# Mutating a nanobody against UPF0235 protein DD641_09255

Target, the bacterial UPF0235 protein DD641_09255: MKKSDSSRSSKYPFLSSTEHGIILKLYIQPAASKNEIAGMHGGRLKIKLISLPVEGAANKLLIEFLAKTLDIKKRVITILHGMKAREKSVKIEGVSAEHLGDKLKNLLSV

Starting nanobody, numbered sequentially along the chain: DVQLQASGGGSVQAGGSLRLSCVASQNISDVPGVGWYRQVPGSQRERVALIVLGVPEYAGSVEGRFTISRDNAKNSIYLQMNNLKPEDSAVYYCRAKRGTIYWGQGTQVTVSS

Predicted complex (target, then binder):
């Protein structure tokens, strides 16, 4: 059994490591009053978006929100699954799970 | 506006235990980050323990001795403090952020050797 304790995905159920980055598991609540990280939903990171329920607009806004909030380039963010669903999986390249987890902690705790 | 009420402070001998409670005036279940901070006179408030997106994190000086928890049904945040040391003496504040930062009133913890 591999030793993969709290240094990676086990700290946050929505965040797992890949060979070249991470995967975020998200739950999207559209038509919100503002864009924000709003806690957890079923082990997924809950994100409220102000987008209308037009699929392309919500996905574009999601990528823009993640890039700005996490201070990363849009080009390293890819929606892998759930293009048409509230439950989405997003790949982010060039970042470790530990580093991203630390960013989220600092962003949300101060 | 969210009102936070902290309680459970007191005096205890080194090695003892205390449990702090913080009750919110309204539902905080969608607040992604809550925590406990402490302050000694003349210093800035320092972070003691957080729950961020369901994951607890601790200052190194309290890890293994303190446990943070939240009970969303009771709109409450707790800090169980075990094996207390004199350097843990401070006023303890609970905190929640929902766009605005909300602080509880402090509760004094005094640990005597």
């Amino acid at each position: 059994m591999k030793k993969s304790d709290s240094s990676r995905s086990s700290k946050y159920p929505f965040l797992s490591s890949t060979e070249h980055g991470i995967i975020l598991k998200l739950y999207i609540q559209p038509a919100a009053s503002k864009n924000e990280i709003a806690g957890m939903h079923g082990g997924r990171l809950k994100i409220k978006l102000i987008s209308l329920p037009v699929e392309g607009a919500a996905n574009k806004l999601l990528i823009e929100f993640l890039a700005k909030t996490l201070d990363i380039k849009k080009r390293v963010i890819t929606i892998l699954h759930g293009m048409k669903a509230r439950e989405k999986s997003v790949k982010i390249e060039g970042v470790s799970a530990e580093h991203l987890g630390d960013k989220l902690k600092n962003l949300l705790s101060v | 506006d969210v009102q936070l009420q902290a309680s459970g402070g007191g005096s205890v001998q080194a090695g003892g235990s205390l449990r702090l409670s913080c009750v919110a005036s309204q539902n905080i279940s969608d607040v992604p980050g809550v925590g406990w901070y402490r302050q000694v006179p003349g210093s800035q408030r320092e972070r003691v323990a957080l729950i961020v997106l369901g994951v607890p994190e601790y200052a190194g000086s309290v890890e293994g001795r303190f446990t943070i928890s939240r009970d969303n049904a009771k709109n409450s945040i707790y800090l169980q403090m075990n094996n207390l040391k004199p350097e843990d003496s401070a006023v303890y504040y609970c905190r929640a952020k929902r766009g605005t930062i909300y602080w509880g009133q402090g509760t004094q913890v005094t640990v005597s050797s």

All structures and binding changes here are computed predictions, not measurements.

1. Q: Would P32K, in the binder's CDR1, be a predicted gain or loss for binding?

A: A loss. P32 only grazes target I37, G39 and L108, and with lysine the model finds no reliable binding mode. A long, charged side chain may be unwelcome beside these nonpolar residues.

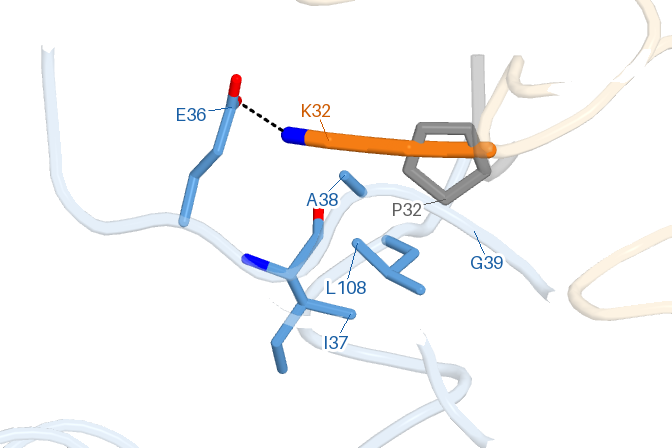
P32K near target I37, G39 and L108, with the old side chain gray, the new one orange and target residues blue. These views use one predicted model apiece and draw its polar contacts as dashes; the text counts only contacts that most of the models share.

2. Q: What consequence do V52Y and L53D in CDR2, with R95T in CDR3, have for predicted binding?

A: It becomes weaker, and the complex cannot be placed with confidence. In the current lead, V52 rests on target K105 and L108, and R95 hydrogen-bonds to the target's V110 backbone. L53 fills a largely hydrophobic pocket formed by target Y12, F14, G39, M40, L45, L104 and L108. Burying aspartate there is plausibly costly, but the three effects cannot be separated.

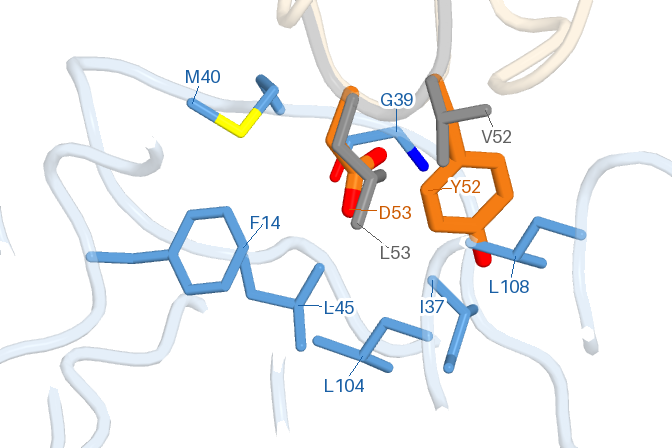
L53D and V52Y laid onto the earlier pose, near target F14, M40, L45 and L108.

3. Q: Evaluate G33A, in CDR1: is the modelled binder better, worse or equivalent?

A: Better, and it becomes the current lead. Glycine hardly reaches target L108, whereas alanine's methyl group packs against it, probably filling a small gap. Binder K97 also gains a hydrogen bond to the target's V110 backbone.

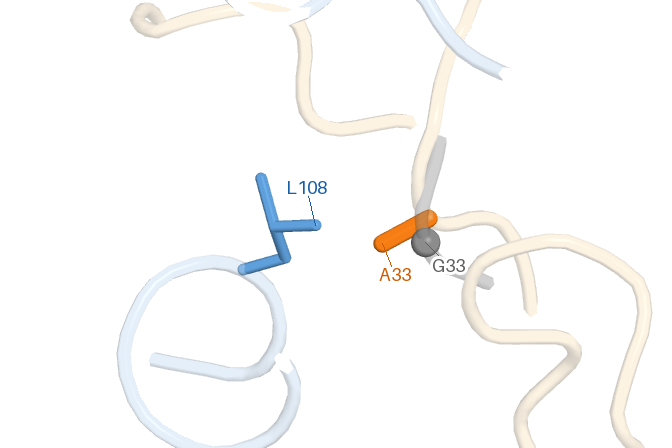
G33A beside target L108.

4. Q: How does P32Y, in CDR1, compare with the current lead in predicted affinity?

A: It falls short. Tyrosine touches target A38, G39 and L108, as proline now does, and binder D30 gains a backbone hydrogen bond with target M40. However, binder A33 loses L108, and binder L53 loses G39 and L45. The bulky ring seems to push its neighbors out of place.

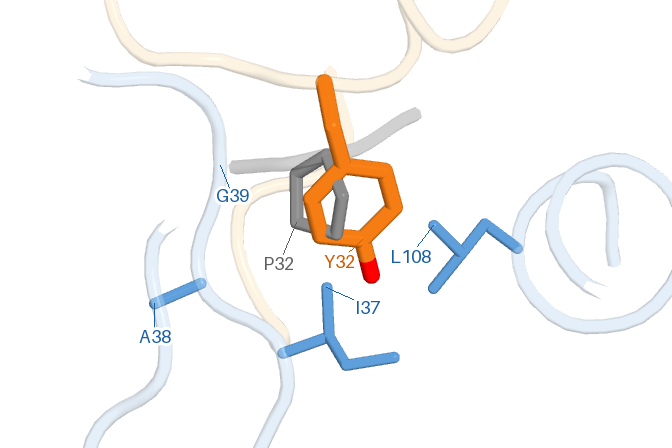
P32Y near target A38, G39 and L108.

5. Q: Is the binder predicted to bind better with L50M, in CDR2?

A: No, about the same, so L50 stays. Leucine and methionine both lie against target S109, a contact that apparently accepts either hydrophobic shape.

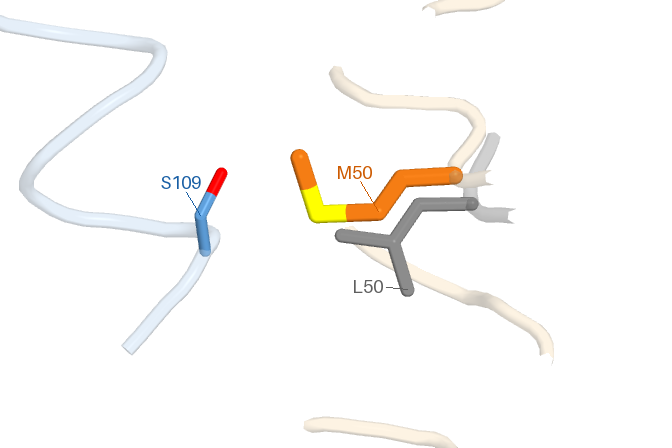
L50M beside target S109.

6. Q: Would L50H and L53F in CDR2, with R95N in CDR3, be a predicted gain or loss?

A: A large loss, with no dependable pose. The candidate replaces the leucine on target S109, the leucine in the pocket, and an arginine that hydrogen-bonds to the backbone of target S109 and V110. Phenylalanine may crowd the pocket and asparagine may be too short, but neither is tested alone.

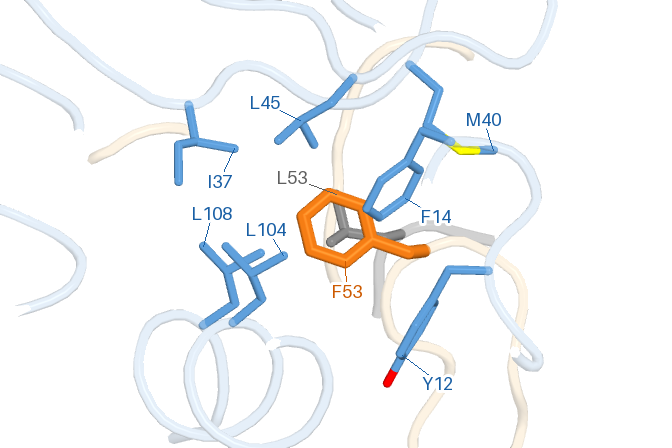
L53F among target Y12, F14, M40, L45 and L108.

7. Q: What does V52A, in CDR2, do to predicted binding?

A: It weakens it. Valine packs against target L108, while alanine touches target K105 instead. The smaller side chain probably gives up useful hydrophobic cover of the target's helix.

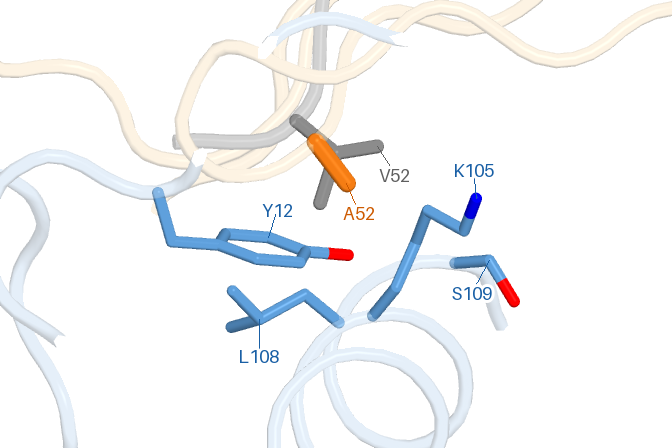
V52A near target K105 and L108.

8. Q: Evaluate G35H, in CDR1: better, worse or equivalent in the model?

A: Better, and it joins G33A in the current lead. Glycine makes no lasting target contact, but histidine reaches target S109, and the binder's framework R47 gains a hydrogen bond to that residue's backbone. These additions appear to outweigh three lost contacts: binder P32 with target A38, A33 with target L108, and K97's hydrogen bond to target V110.

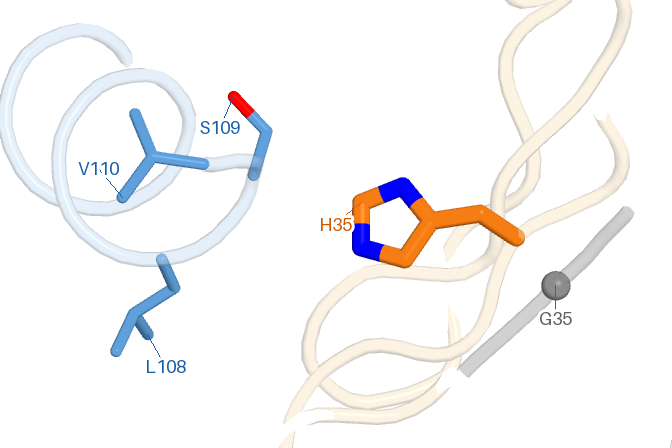
G35H near target L108, S109 and V110.

9. Q: How does a candidate with R95L, K97R and T100R, all in CDR3, compare with the current lead in expected affinity?

A: It outperforms the lead, and all three mutations are carried forward. Position 95 trades a backbone hydrogen bond for hydrophobic packing on target V110, the chain's last residue. R97 also packs on V110, which lysine only brushed, while position 100 has no steady contact before or after.

Binder H35 now packs on V110 too, and both H35 and framework Y37 hydrogen-bond to its backbone, although R47 loses its bond to target S109. Enclosing the target's tail may explain the gain, but no single mutation can be credited.

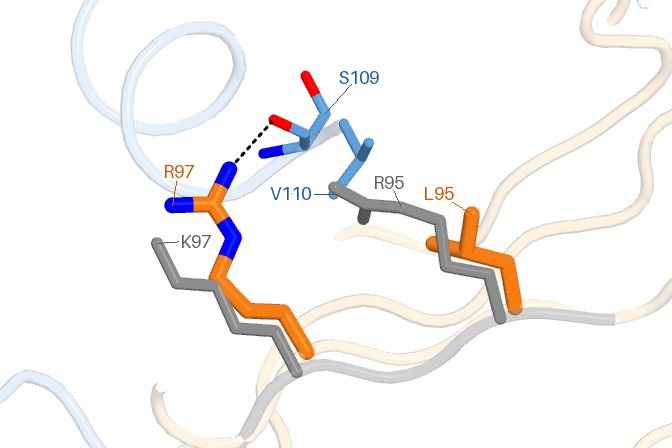
K97R and R95L near target S109 and V110.

10. Q: Does the model predict better binding with L53I, in CDR2?

A: No, worse. Isoleucine touches the same seven pocket residues as leucine, and binder D30 adds packing on target K48, so the contacts do not explain the drop. Branching closer to the backbone may fit the pocket less comfortably.

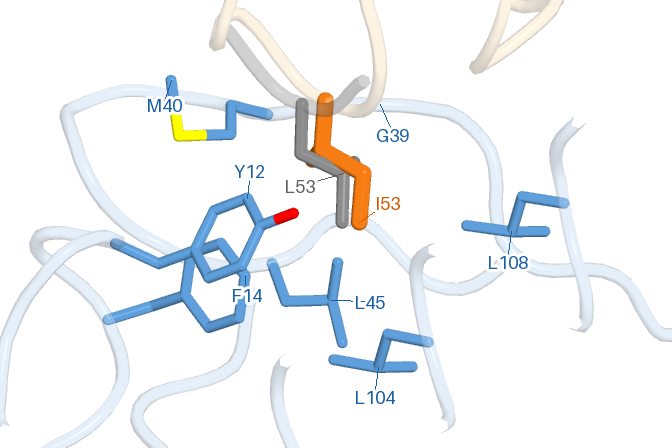
L53I among target Y12, F14, M40, L45, L104 and L108.

11. Q: Would G99Q, in CDR3, be a gain or a loss for modelled binding?

A: Neither one, and G99 stays. Both residues merely skim target K34, suggesting a peripheral position. Binder R98 comes near the similarly charged target K48, with no evident net cost.

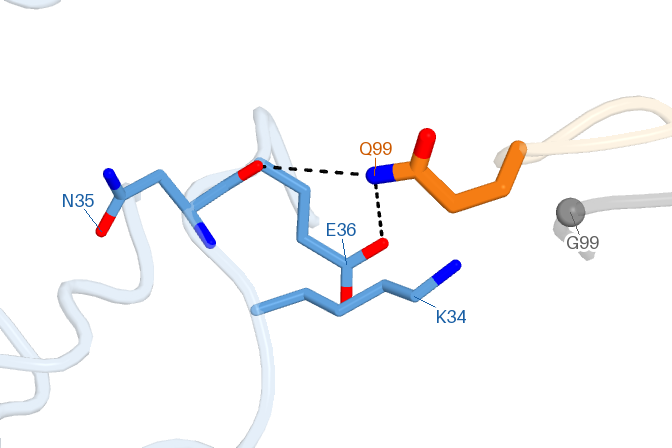
G99Q near target K34, N35 and E36.

12. Q: What effect do S29H and V31F in CDR1, with L50M in CDR2, have on predicted binding?

A: Essentially none, so the current lead stands. S29 grazes target A38, whereas H29 hydrogen-bonds to the target's M40 backbone. Position 31 has no steady contact either way. M50 packs on target K105 and S109, where leucine only skims S109. Binder R98 forms a salt bridge with target E36 but also approaches target K48. Extra contacts do not necessarily add up to an advantage.

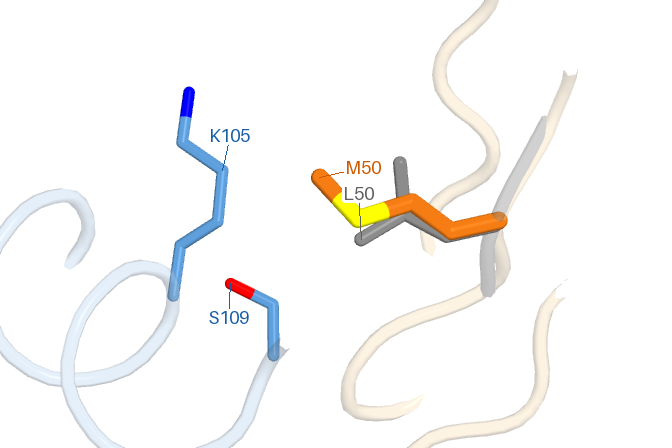
L50M near target K105 and S109.

13. Q: Evaluate D30R in CDR1, L53M in CDR2 and R97Y in CDR3 together: is the predicted binder better, worse or equivalent?

A: Much worse, and its placement on the target is uncertain. D30 normally packs on target A38 and forms a salt bridge with target K48, which arginine would be expected to repel. The pocket leucine and the arginine on target V110 are replaced too, so the blame cannot be assigned.

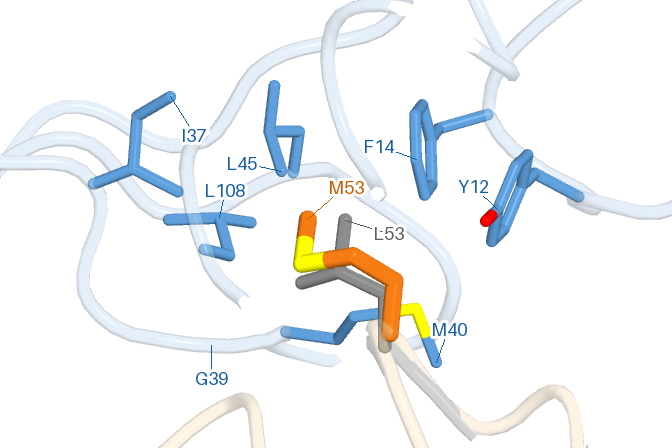
L53M laid onto the earlier pose, among target Y12, F14, M40, L45 and L108.

14. Q: How does D30W, in CDR1, compare with the current lead in computed affinity?

A: It falls short. Tryptophan keeps the contact with target A38 but cannot form the salt bridge with target K48. Negative charge seems more useful here than a large aromatic surface.

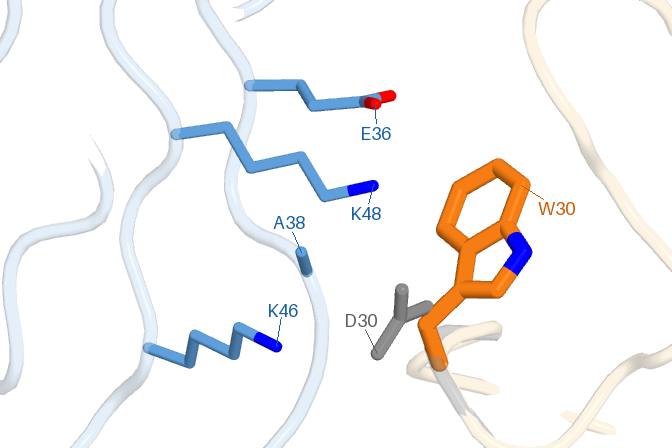
D30W near target E36, A38, K46 and K48.

15. Q: Is binding predicted to improve with A33G and H35G in CDR1, plus L95R in CDR3?

A: No, it is far worse. These reversions leave position 33 scarcely touching target L108 and remove H35's packing on target S109 and V110, along with its hydrogen bond. R95 still packs on V110, but binder R97 no longer does. The result supports the three replaced residues as a group.

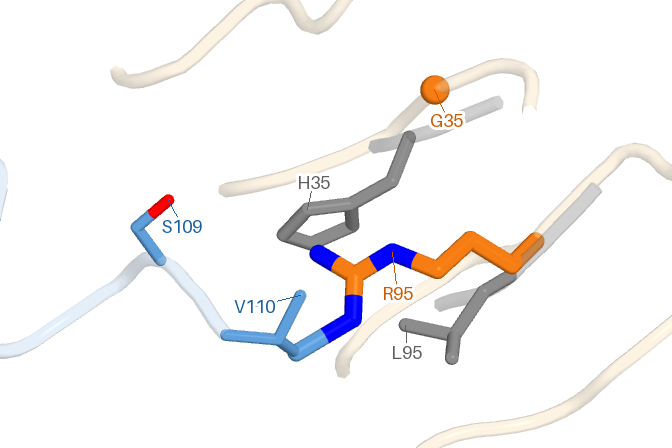
H35G and L95R near target S109 and V110.

16. Q: Would D30F and P32L in CDR1, with L53Y in CDR2, be a predicted gain or loss?

A: A large loss. F30 gives up the salt bridge with target K48 and barely reaches target A38. L32 keeps target L108 and adds G39, while Y53 loses G39 but hydrogen-bonds to the target's L104 backbone. The binder shifts, gaining a salt bridge from its E57 to target K11 while H35 loses its hold on target S109 and V110. The added bulk may be levering the binder away from the tail.

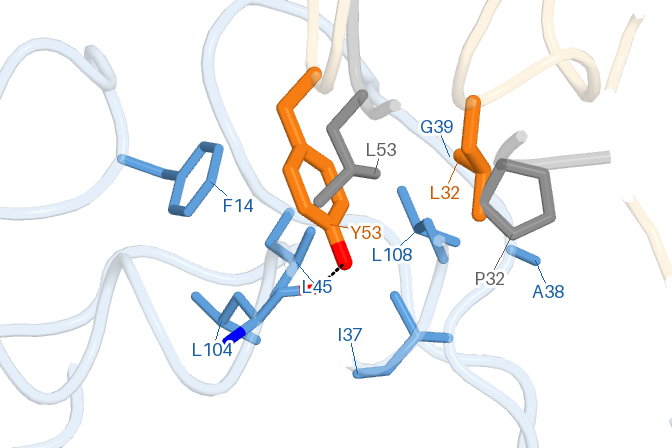
L53Y and P32L near target F14, G39, L45, L104 and L108.

The best design is candidate 9, carrying G33A, G35H, R95L, K97R and T100R. It is predicted to bind far better than the start, with a confidently modelled interface.

Final sequence: DVQLQASGGGSVQAGGSLRLSCVASQNISDVPAVHWYRQVPGSQRERVALIVLGVPEYAGSVEGRFTISRDNAKNSIYLQMNNLKPEDSAVYYCLARRGRIYWGQGTQVTVSS

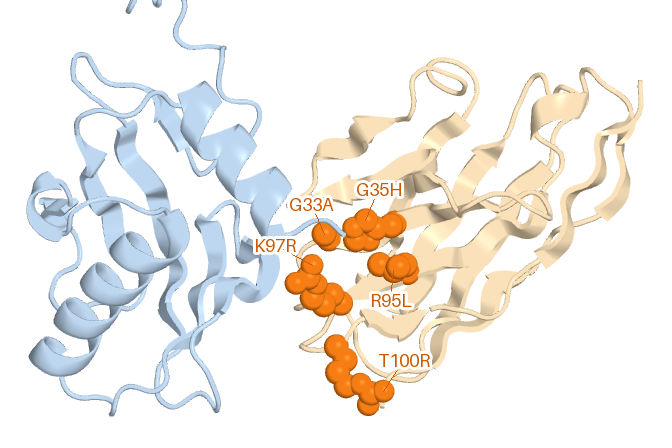
The final complex, with the target pale blue, the binder pale orange and side chains that differ from the start as orange spheres.

What does this target want from a binder? The predictions favor leucine at binder position 53, in the pocket around target Y12, F14, M40 and L45. Every candidate that replaces it fares worse, though only isoleucine is tested alone. They also favor compact nonpolar residues against target L108: P32, A33 and V52.

At the target's tail, the favored arrangement has binder H35, L95, R97 and I101 packing on V110, with H35, Y37 and R47 donating hydrogen bonds to its backbone. At the edges, binder D30 and E57 pair with target K48 and K105, and binder V55 rests on target K11 and Y12. Positions 50 and 99 tolerate the single mutations tried, without benefit.

The predictions argue against lysine or a bulky ring at binder position 32, shrinking 52, losing the negative charge at 30, and returning 33 and 35 to glycine.